Tuning a helical minibinder against a Halobacteriales phasin

The binder covers a long, helical surface on a phasin family protein from Halobacteriales, where alanines, branched aliphatic side chains and aromatic rings mix with polar residues. It is an 84-residue minibinder that lays two helices and their connecting loop along this surface.

Target sequence: MTDTNPIQTAFEFQRTAVEQTQQATHDAVEAQKALVQTLANSVEPVAALQAQTNDVSQQAAHAYLDAVESSLPEDAADFDELRQAVDDGFESVDDVQADAWESFGEMLDESVAAFDEAADNYTDAVDTTFDTFLNAHEQVEDSVEQVAENAEDVAEDVAAN

Starting binder sequence: SNYYSSIDEMFRRILSNYKSALEEERAYLRAKKRVLEDMLDFVEASGLDTAPVKNAISILKEAIDVVDIALDYVEELIDLIDNA

The predicted pose of the binder on its target:
């Protein structure tokens, strides 16, 4: 049987478990911060996708107007003004949607910044709490070890006499 | 642990806002696709080249699929928060 101090082993086990809990909390908060930032980074690709769909829809609208024009007599309406109105409409939609995504992206960036600050404050509070407990736990361990050392000294003095 | 900290609540709000934005985008894309499908019928009946309209419809289908994937990702993250 190995010579192991059961009291010291119990204190070491308790300290390790607390430190592991502190590290796990830290890791979880950092993972949440990374996920939130990854989400914020996805706004630009989504906005670009919407703009691309507007571009191809505008091309389809021109093909449709060509078809409508071909179904009418040659001296019918002047479709050039209608084509310009369609282009102006798509430009207006593009502008409105770009502004909406920019406003959403700014709101999301502000929310991310507030989240990061709250997460850092929480981590600091958790660290303070665990450090306070670990310091108190060390003081208790030191006191127990001092009592054991004093008892051993008394036993040695008795044996020597 | 754990499940209803103010940090989790902030994260959930961010996800919910993004989910709402993606749902609006999907509805817009679906409405646009329906209009293009009507345009396709007219261009076909006219005997003209349908390729630009068919291409636009195909790209809108792909865009809807991308938005659906993003929605699934956001919903999985919300479920993780709710079950943590």
């Amino acid at each position: 049987m190995t010579d192991t101090n059961p009291i010291q082993t119990a204190f070491e086990f308790q300290r390790t478990a607390v430190e592991q809990t502190q590290q796990a909390t830290h890791d979880a908060v950092e993972a949440q911060k990374a996920l939130v930032q990854t989400l914020a980074n996805s706004v630009e690709p989504v906005a670009a996708l919407q703009a691309q769909t507007n571009d191809v829809s505008q091309q389809a609208a021109h093909a449709y107007l060509d078809a409508v024009e071909s179904s009418l007599p040659e001296d019918a309406a002047d479709f050039d003004e209608l084509r310009q109105a369609v282009d102006d409409g798509f430009e207006s939609v593009d502008d409105v949607q770009a502004d909406a995504w920019e406003s959403f992206g700014e709101m999301l960036d502000e929310s991310v910044a507030a989240f990061d600050e709250a997460a850092d404050n929480y981590t600091d509070a958790v660290d303070t709490t665990f450090d306070t407990f670990l310091n108190a736990h060390e003081q208790v361990e030191d006191s127990v070890e001092q009592v054991a050392e004093n008892a051993e000294d008394v036993a040695e003095d008795v044996a020597a006499n | 642990s754990n499940y209803y900290s103010s940090i989790d609540e902030m994260f959930r709000r961010i996800l919910s806002n993004y989910k709402s934005a993606l749902e609006e985008e999907r509805a817009y894309l679906r409405a646009k696709k329906r209009v293009l499908e009507d345009m396709l019928d007219f261009v076909e009946a006219s005997g003209l080249d349908t390729a630009p309209v068919k291409n636009a419809i195909s790209i809108l289908k792909e865009a809807i699929d991308v938005v659906d994937i993003a929605l699934d990702y956001v919903e999985e993250l919300i479920d993780l928060i709710d079950n943590a």

All structures and binding effects here are computed, not measured, and may be mistaken. Every substitution is in the binder, and each mutant is built from, and compared with, the best design so far.

1. Would I7L hurt the binder's grip on the target? No, it is predicted to improve it. Near the start of binder helix 1, isoleucine rests against the hydrophobic patch formed by target F115, A118, A119 and Y122, and leucine keeps the same partners. The contacts alone do not explain the gain, though leucine branches farther from the backbone and may suit the helix or the patch better. I7L is carried forward.

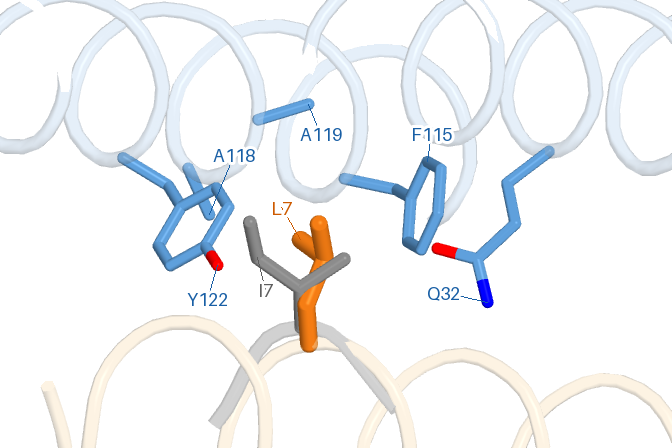
I7L beside target Q32, F115, A118, A119 and Y122, with the old side chain gray, the new one orange and target residues blue. Each close-up shows one of several predicted models, with close polar atoms joined by dashes; the text counts only contacts that most of the models share.

2. Does Y3F/K32M reduce how well the binder holds the target? Yes, the modelled hold is greatly reduced, and the binder sits differently. Binder position 3 leaves target Y122 and A125 for F115. Farther along helix 1, K32 hydrogen-bonds to target T53 and N54 and touches S57, whereas methionine lies against target Y64. Both substitutions remove a polar group that may help position the helix, but their effects cannot be separated.

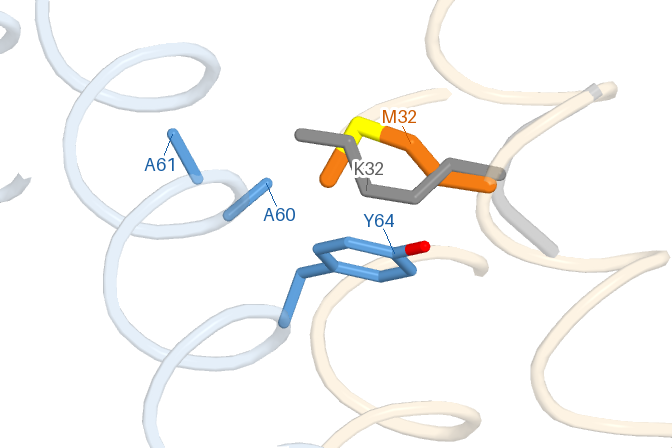
K32M with target A60, A61 and Y64, the old binder overlaid on the new pose.

3. After F11L/F42Y, does the binder bind more or less avidly? Apparently neither; predicted binding looks unchanged. In helix 1, the smaller L11 keeps target L35 but loses V36. Binder Y42 retains the ring's contacts with target Y64, A67 and V68, and its hydroxyl adds a hydrogen bond to S71. The effects may each be small or may cancel, and neither substitution is kept.

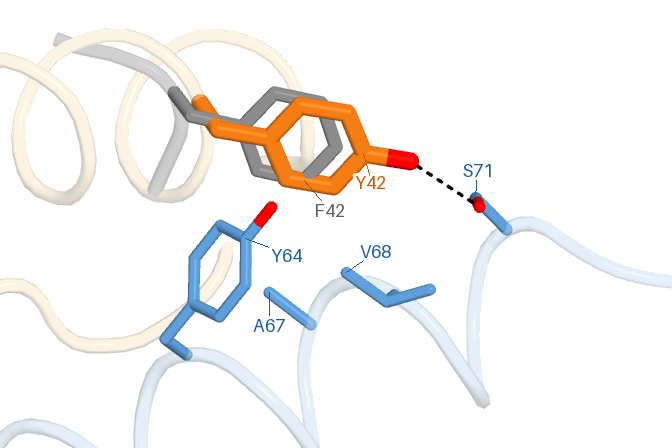
F42Y with target Y64, A67, V68 and S71.

4. What does N17S/A70L do to the strength of the complex? It strengthens it, by prediction. In helix 1, N17 only grazes target F104, and serine grazes F104 and M107. In helix 2, A70 has no consistent partner, while leucine just reaches target V46. Such light contacts explain little. A smaller polar group or a longer hydrophobic one could suit these nonpolar neighbours, but neither can be credited alone. Both join I7L in the best design so far.

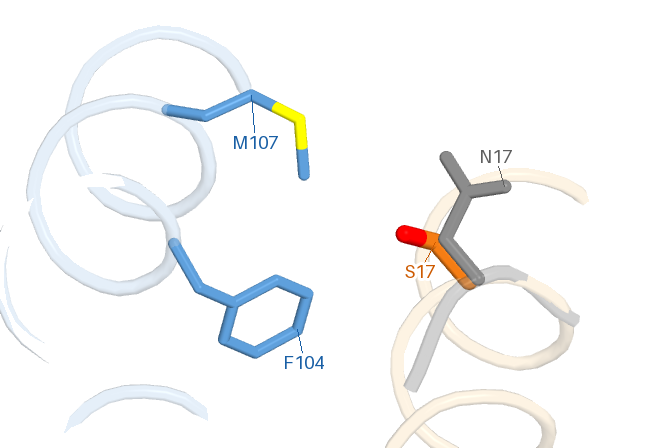
N17S with target F104 and M107.

5. Could D8N/L48D weaken the interaction? Unlikely; it is expected to stay similar. In helix 1, N8 preserves the hydrogen bond to target Q32, which apparently needs no charge. In the loop, L48 lies against target D66 and A67; aspartate keeps A67 and hydrogen-bonds to S70. Binder L7 meanwhile loses target Y122. The new polar contact may offset the lost packing, and the pair is not kept.

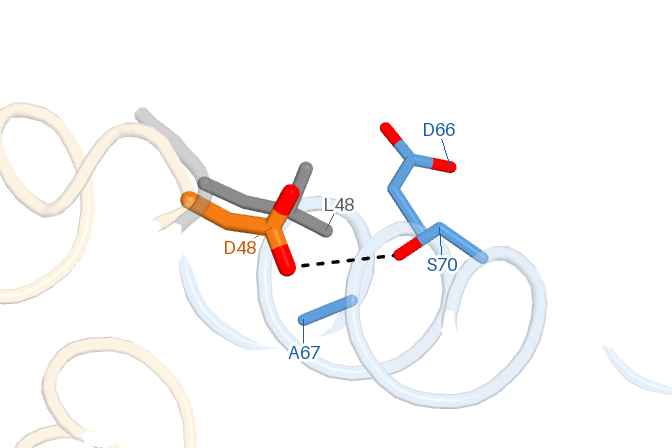
L48D with target D66, A67 and S70.

6. Would L7N/F42Q hurt the binder's grip? Yes, it is predicted to weaken binding. Binder N7 retains target F115 but loses A118, A119 and Y122, while binder Q42 retains target Y64 but loses A67 and V68. Binder D8 also loses its bond to target Q32, although I14 gains target L108. Amides probably cover these hydrophobic patches poorly, but either end of helix 1 could be responsible.

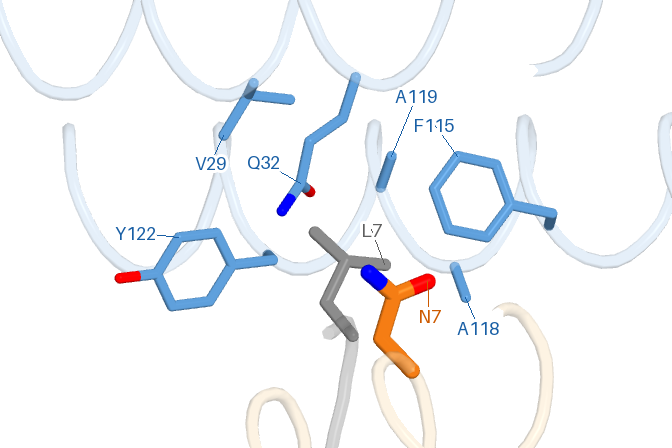
L7N with target V29, Q32, F115, A118, A119 and Y122.

7. Does F42N loosen the binder's hold? Yes, the computed hold is reduced. Phenylalanine spans target Y64, A67 and V68, whereas asparagine scarcely reaches Y64. Neighbouring binder V43 loses target A67, though K32 picks up target S57. This lone substitution suggests that the patch favors a large ring, which fits the tolerated mutant containing F42Y and the poorer one containing F42Q.

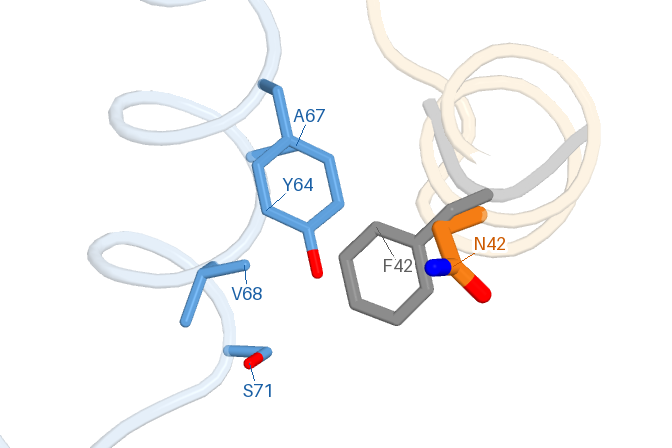
F42N with target Y64, A67, V68 and S71.

8. After K32Y, does the binder bind more or less avidly? Far less avidly, the prediction suggests. Lysine's hydrogen bonds to target T53 and N54 give way to ring contacts with target S57 and F90, and binder V43 loses target A67. A flexible chain ending in an amine seems to suit this polar spot in a way that packing cannot replace. The mutant containing K32M loses the same bonds.

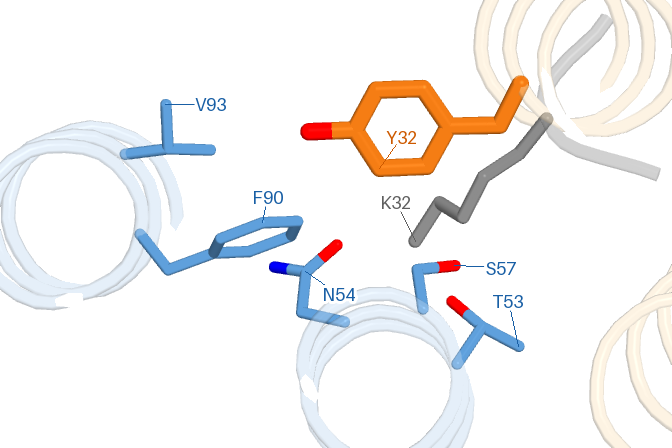
K32Y with target T53, N54, S57, F90 and V93.

9. What does Y4F do to the strength of the complex? Nothing notable is predicted. At the start of helix 1, either ring leans on target Y122, so the binder's hydroxyl appears dispensable. Y4 stays.

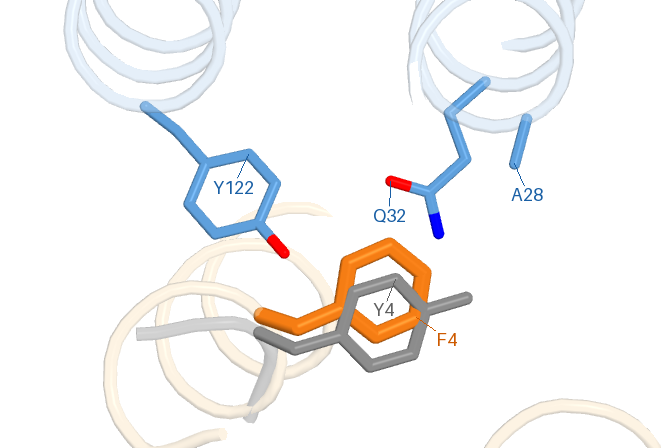
Y4F with target A28, Q32 and Y122.

10. Could L60P weaken the interaction? Yes, it is expected to weaken it greatly. L60 in helix 2 sits against target T53, while proline only brushes T53 and S57. Helix 1 changes too: binder Y18, Y28 and K32 lose hydrogen bonds to the target's S42 backbone, Q97 and T53, respectively. Binder Y18 gains target W101, and binder E25 gains target V46 and a bond to Q97. Proline lacks the backbone hydrogen that a helix needs, so it probably distorts helix 2 and unsettles the wider interface.

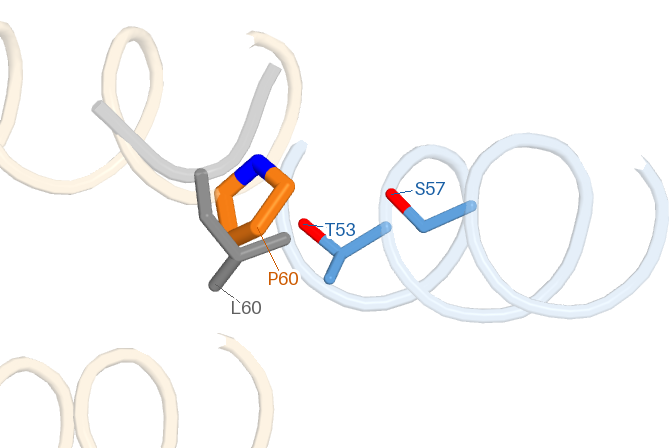
L60P with target T53 and S57, the old binder overlaid on the new pose.

11. Would Y18F hurt the binder's grip? No, predicted binding holds steady. This helix 1 ring still meets target L39 and F104, but gives up V43 and the hydrogen bonds to the side chain and backbone of target S42. Those bonds seem to add little, perhaps because water serves the same groups equally well. Y18 stays.

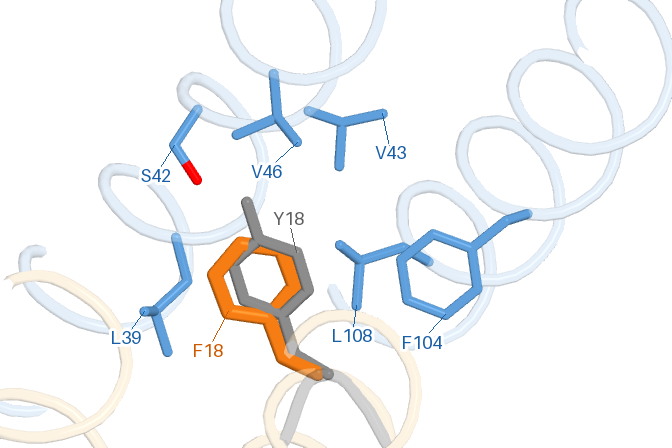
Y18F with target L39, S42, V43, V46, F104 and L108.

12. Does I59N reduce how well the binder holds on? No, the modelled hold is essentially unaffected. From helix 2, both side chains touch target Q52 and V56. This partly polar site may accommodate an amide more readily than the patch facing binder F42 does. I59 stays.

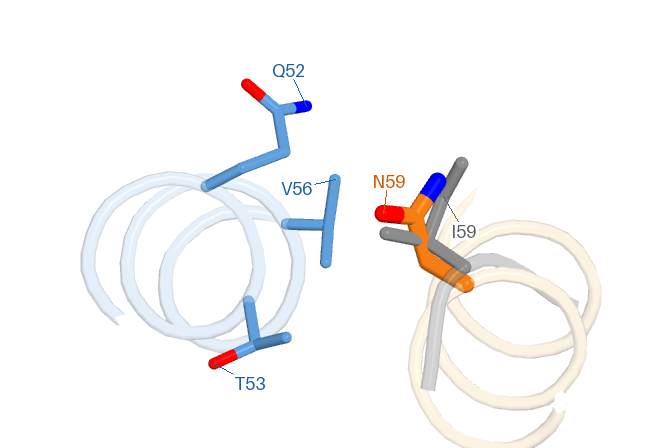
I59N with target Q52, T53 and V56.

13. After L7A/I14E, is binding more or less avid? Less avid, by prediction. Alanine withdraws from target F115, A119 and Y122 and only skims A118. Binder E14 keeps target S111 but loses F115. Between them on helix 1, M10 loses target A114, F115 and A118, while elsewhere binder V74 gains target L39. Lost bulk, a charge beside nonpolar surface, or both may loosen this hydrophobic cluster.

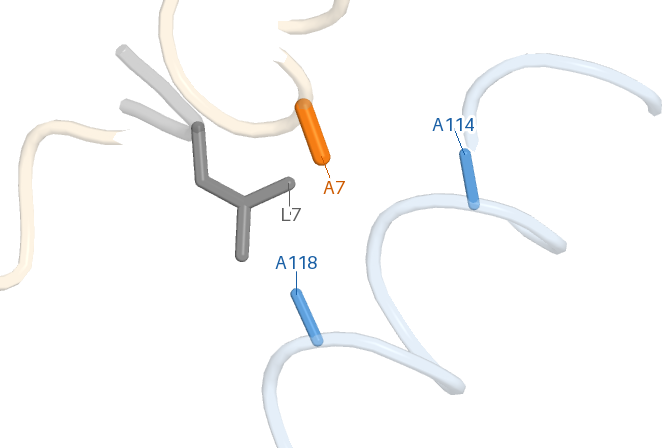
L7A with target A114 and A118, the old binder overlaid on the new pose.

14. What does Y4T/F11L do to the strength of the complex? Nothing notable, as modelled. Binder T4 trades packing against target Y122 for a hydrogen bond to it. Binder L11 keeps target Q32 but loses L35, V36 and F115, while binder L77 gains target L35, perhaps compensating. As with F11L/F42Y, the ring at position 11 looks replaceable by leucine. Neither substitution is kept.

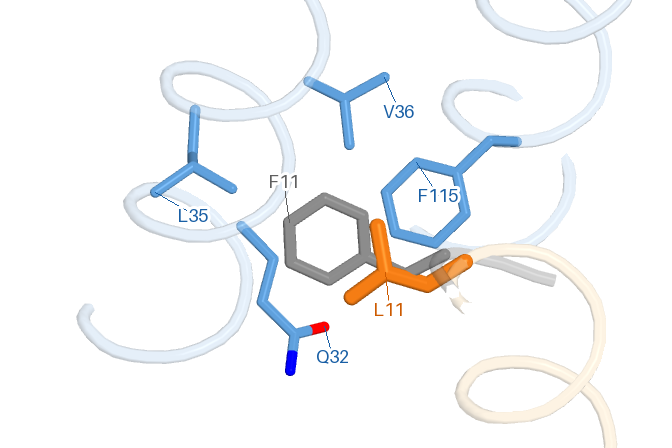
F11L with target Q32, L35, V36 and F115.

15. Could L7F/M39I weaken the interaction? Yes, weaker binding is predicted. Binder F7 keeps target F115, A118 and A119 but exchanges Y122 for Q32, which loses its hydrogen bond to binder D8. Later in helix 1, I39 keeps target Y64 but loses A61, and binder V43 loses Y64. The ring may crowd its site, or isoleucine may lack methionine's reach; this pair cannot tell us which.

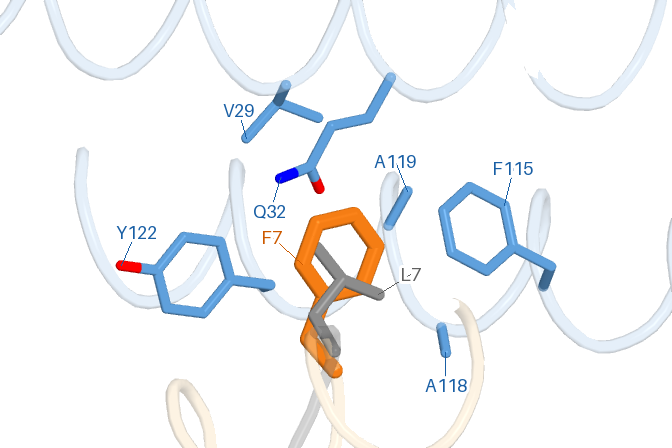
L7F with target V29, Q32, F115, A118, A119 and Y122.

16. Would M39H hurt the binder's grip? Yes, it is predicted to weaken it severely. Methionine nestles against target A61 and Y64, but the mutant cannot be placed reliably on the target, so its contacts are unknown. A rigid, polar ring plausibly fits badly where a flexible, nonpolar chain lies.

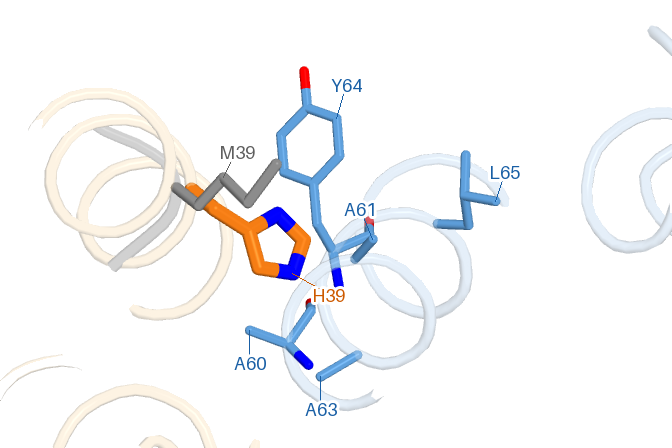
M39H with target A60, A61, A63, Y64 and L65, the mutant overlaid on the earlier design's pose.

17. Does M10F/M39I reduce the binder's hold? Yes, the computed hold is reduced. Binder F10 keeps target A114 and F115 but loses A118, and binder I39 again keeps target Y64 without A61. Unbranched methionine may settle more closely against these alanines. M39I is a suspect because L7F/M39I also fares worse, but it is never tested alone.

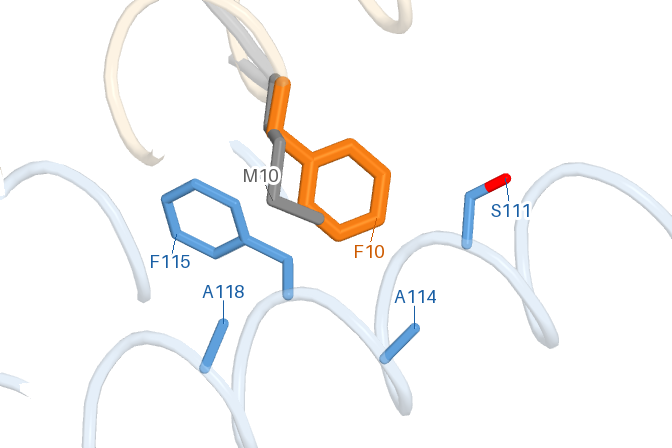
M10F with target S111, A114, F115 and A118.

The best design overall is I7L/N17S/A70L, which is predicted to bind far better than the starting design and has a confidently modelled interface.

Final binder sequence: SNYYSSLDEMFRRILSSYKSALEEERAYLRAKKRVLEDMLDFVEASGLDTAPVKNAISILKEAIDVVDILLDYVEELIDLIDNA

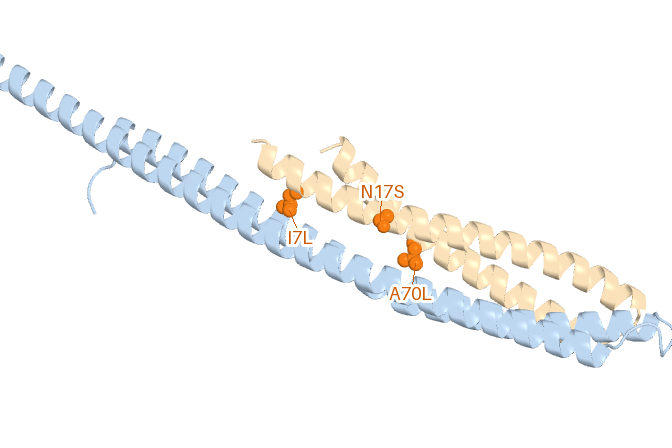
The whole final complex, with the target pale blue, the binder pale orange and the side chains that differ from the start as orange spheres.

The predictions favor a binder whose first helix has hydrophobic packing at both ends and a polar anchor between them. Near target F115 and Y122, they prefer leucine to isoleucine at binder position 7, with M10 and I14 alongside. In the middle, they favor binder K32, bonded to target T53 and N54. Around target Y64, they favor a flexible methionine at binder position 39 and an aromatic ring at 42. Binder S17 and L70 help when introduced together, while positions 4, 8, 11, 18, 48 and 59 tolerate the replacements tried, some only as parts of pairs.

The clearest things to avoid in the binder are proline at 60, tyrosine at 32, histidine at 39 and a small amide at 42. Less certainly, because the evidence comes from paired substitutions, the predictions also disfavor a tiny, polar or aromatic residue at 7, phenylalanine at 3 or 10, glutamate at 14, methionine at 32, isoleucine at 39 and glutamine at 42.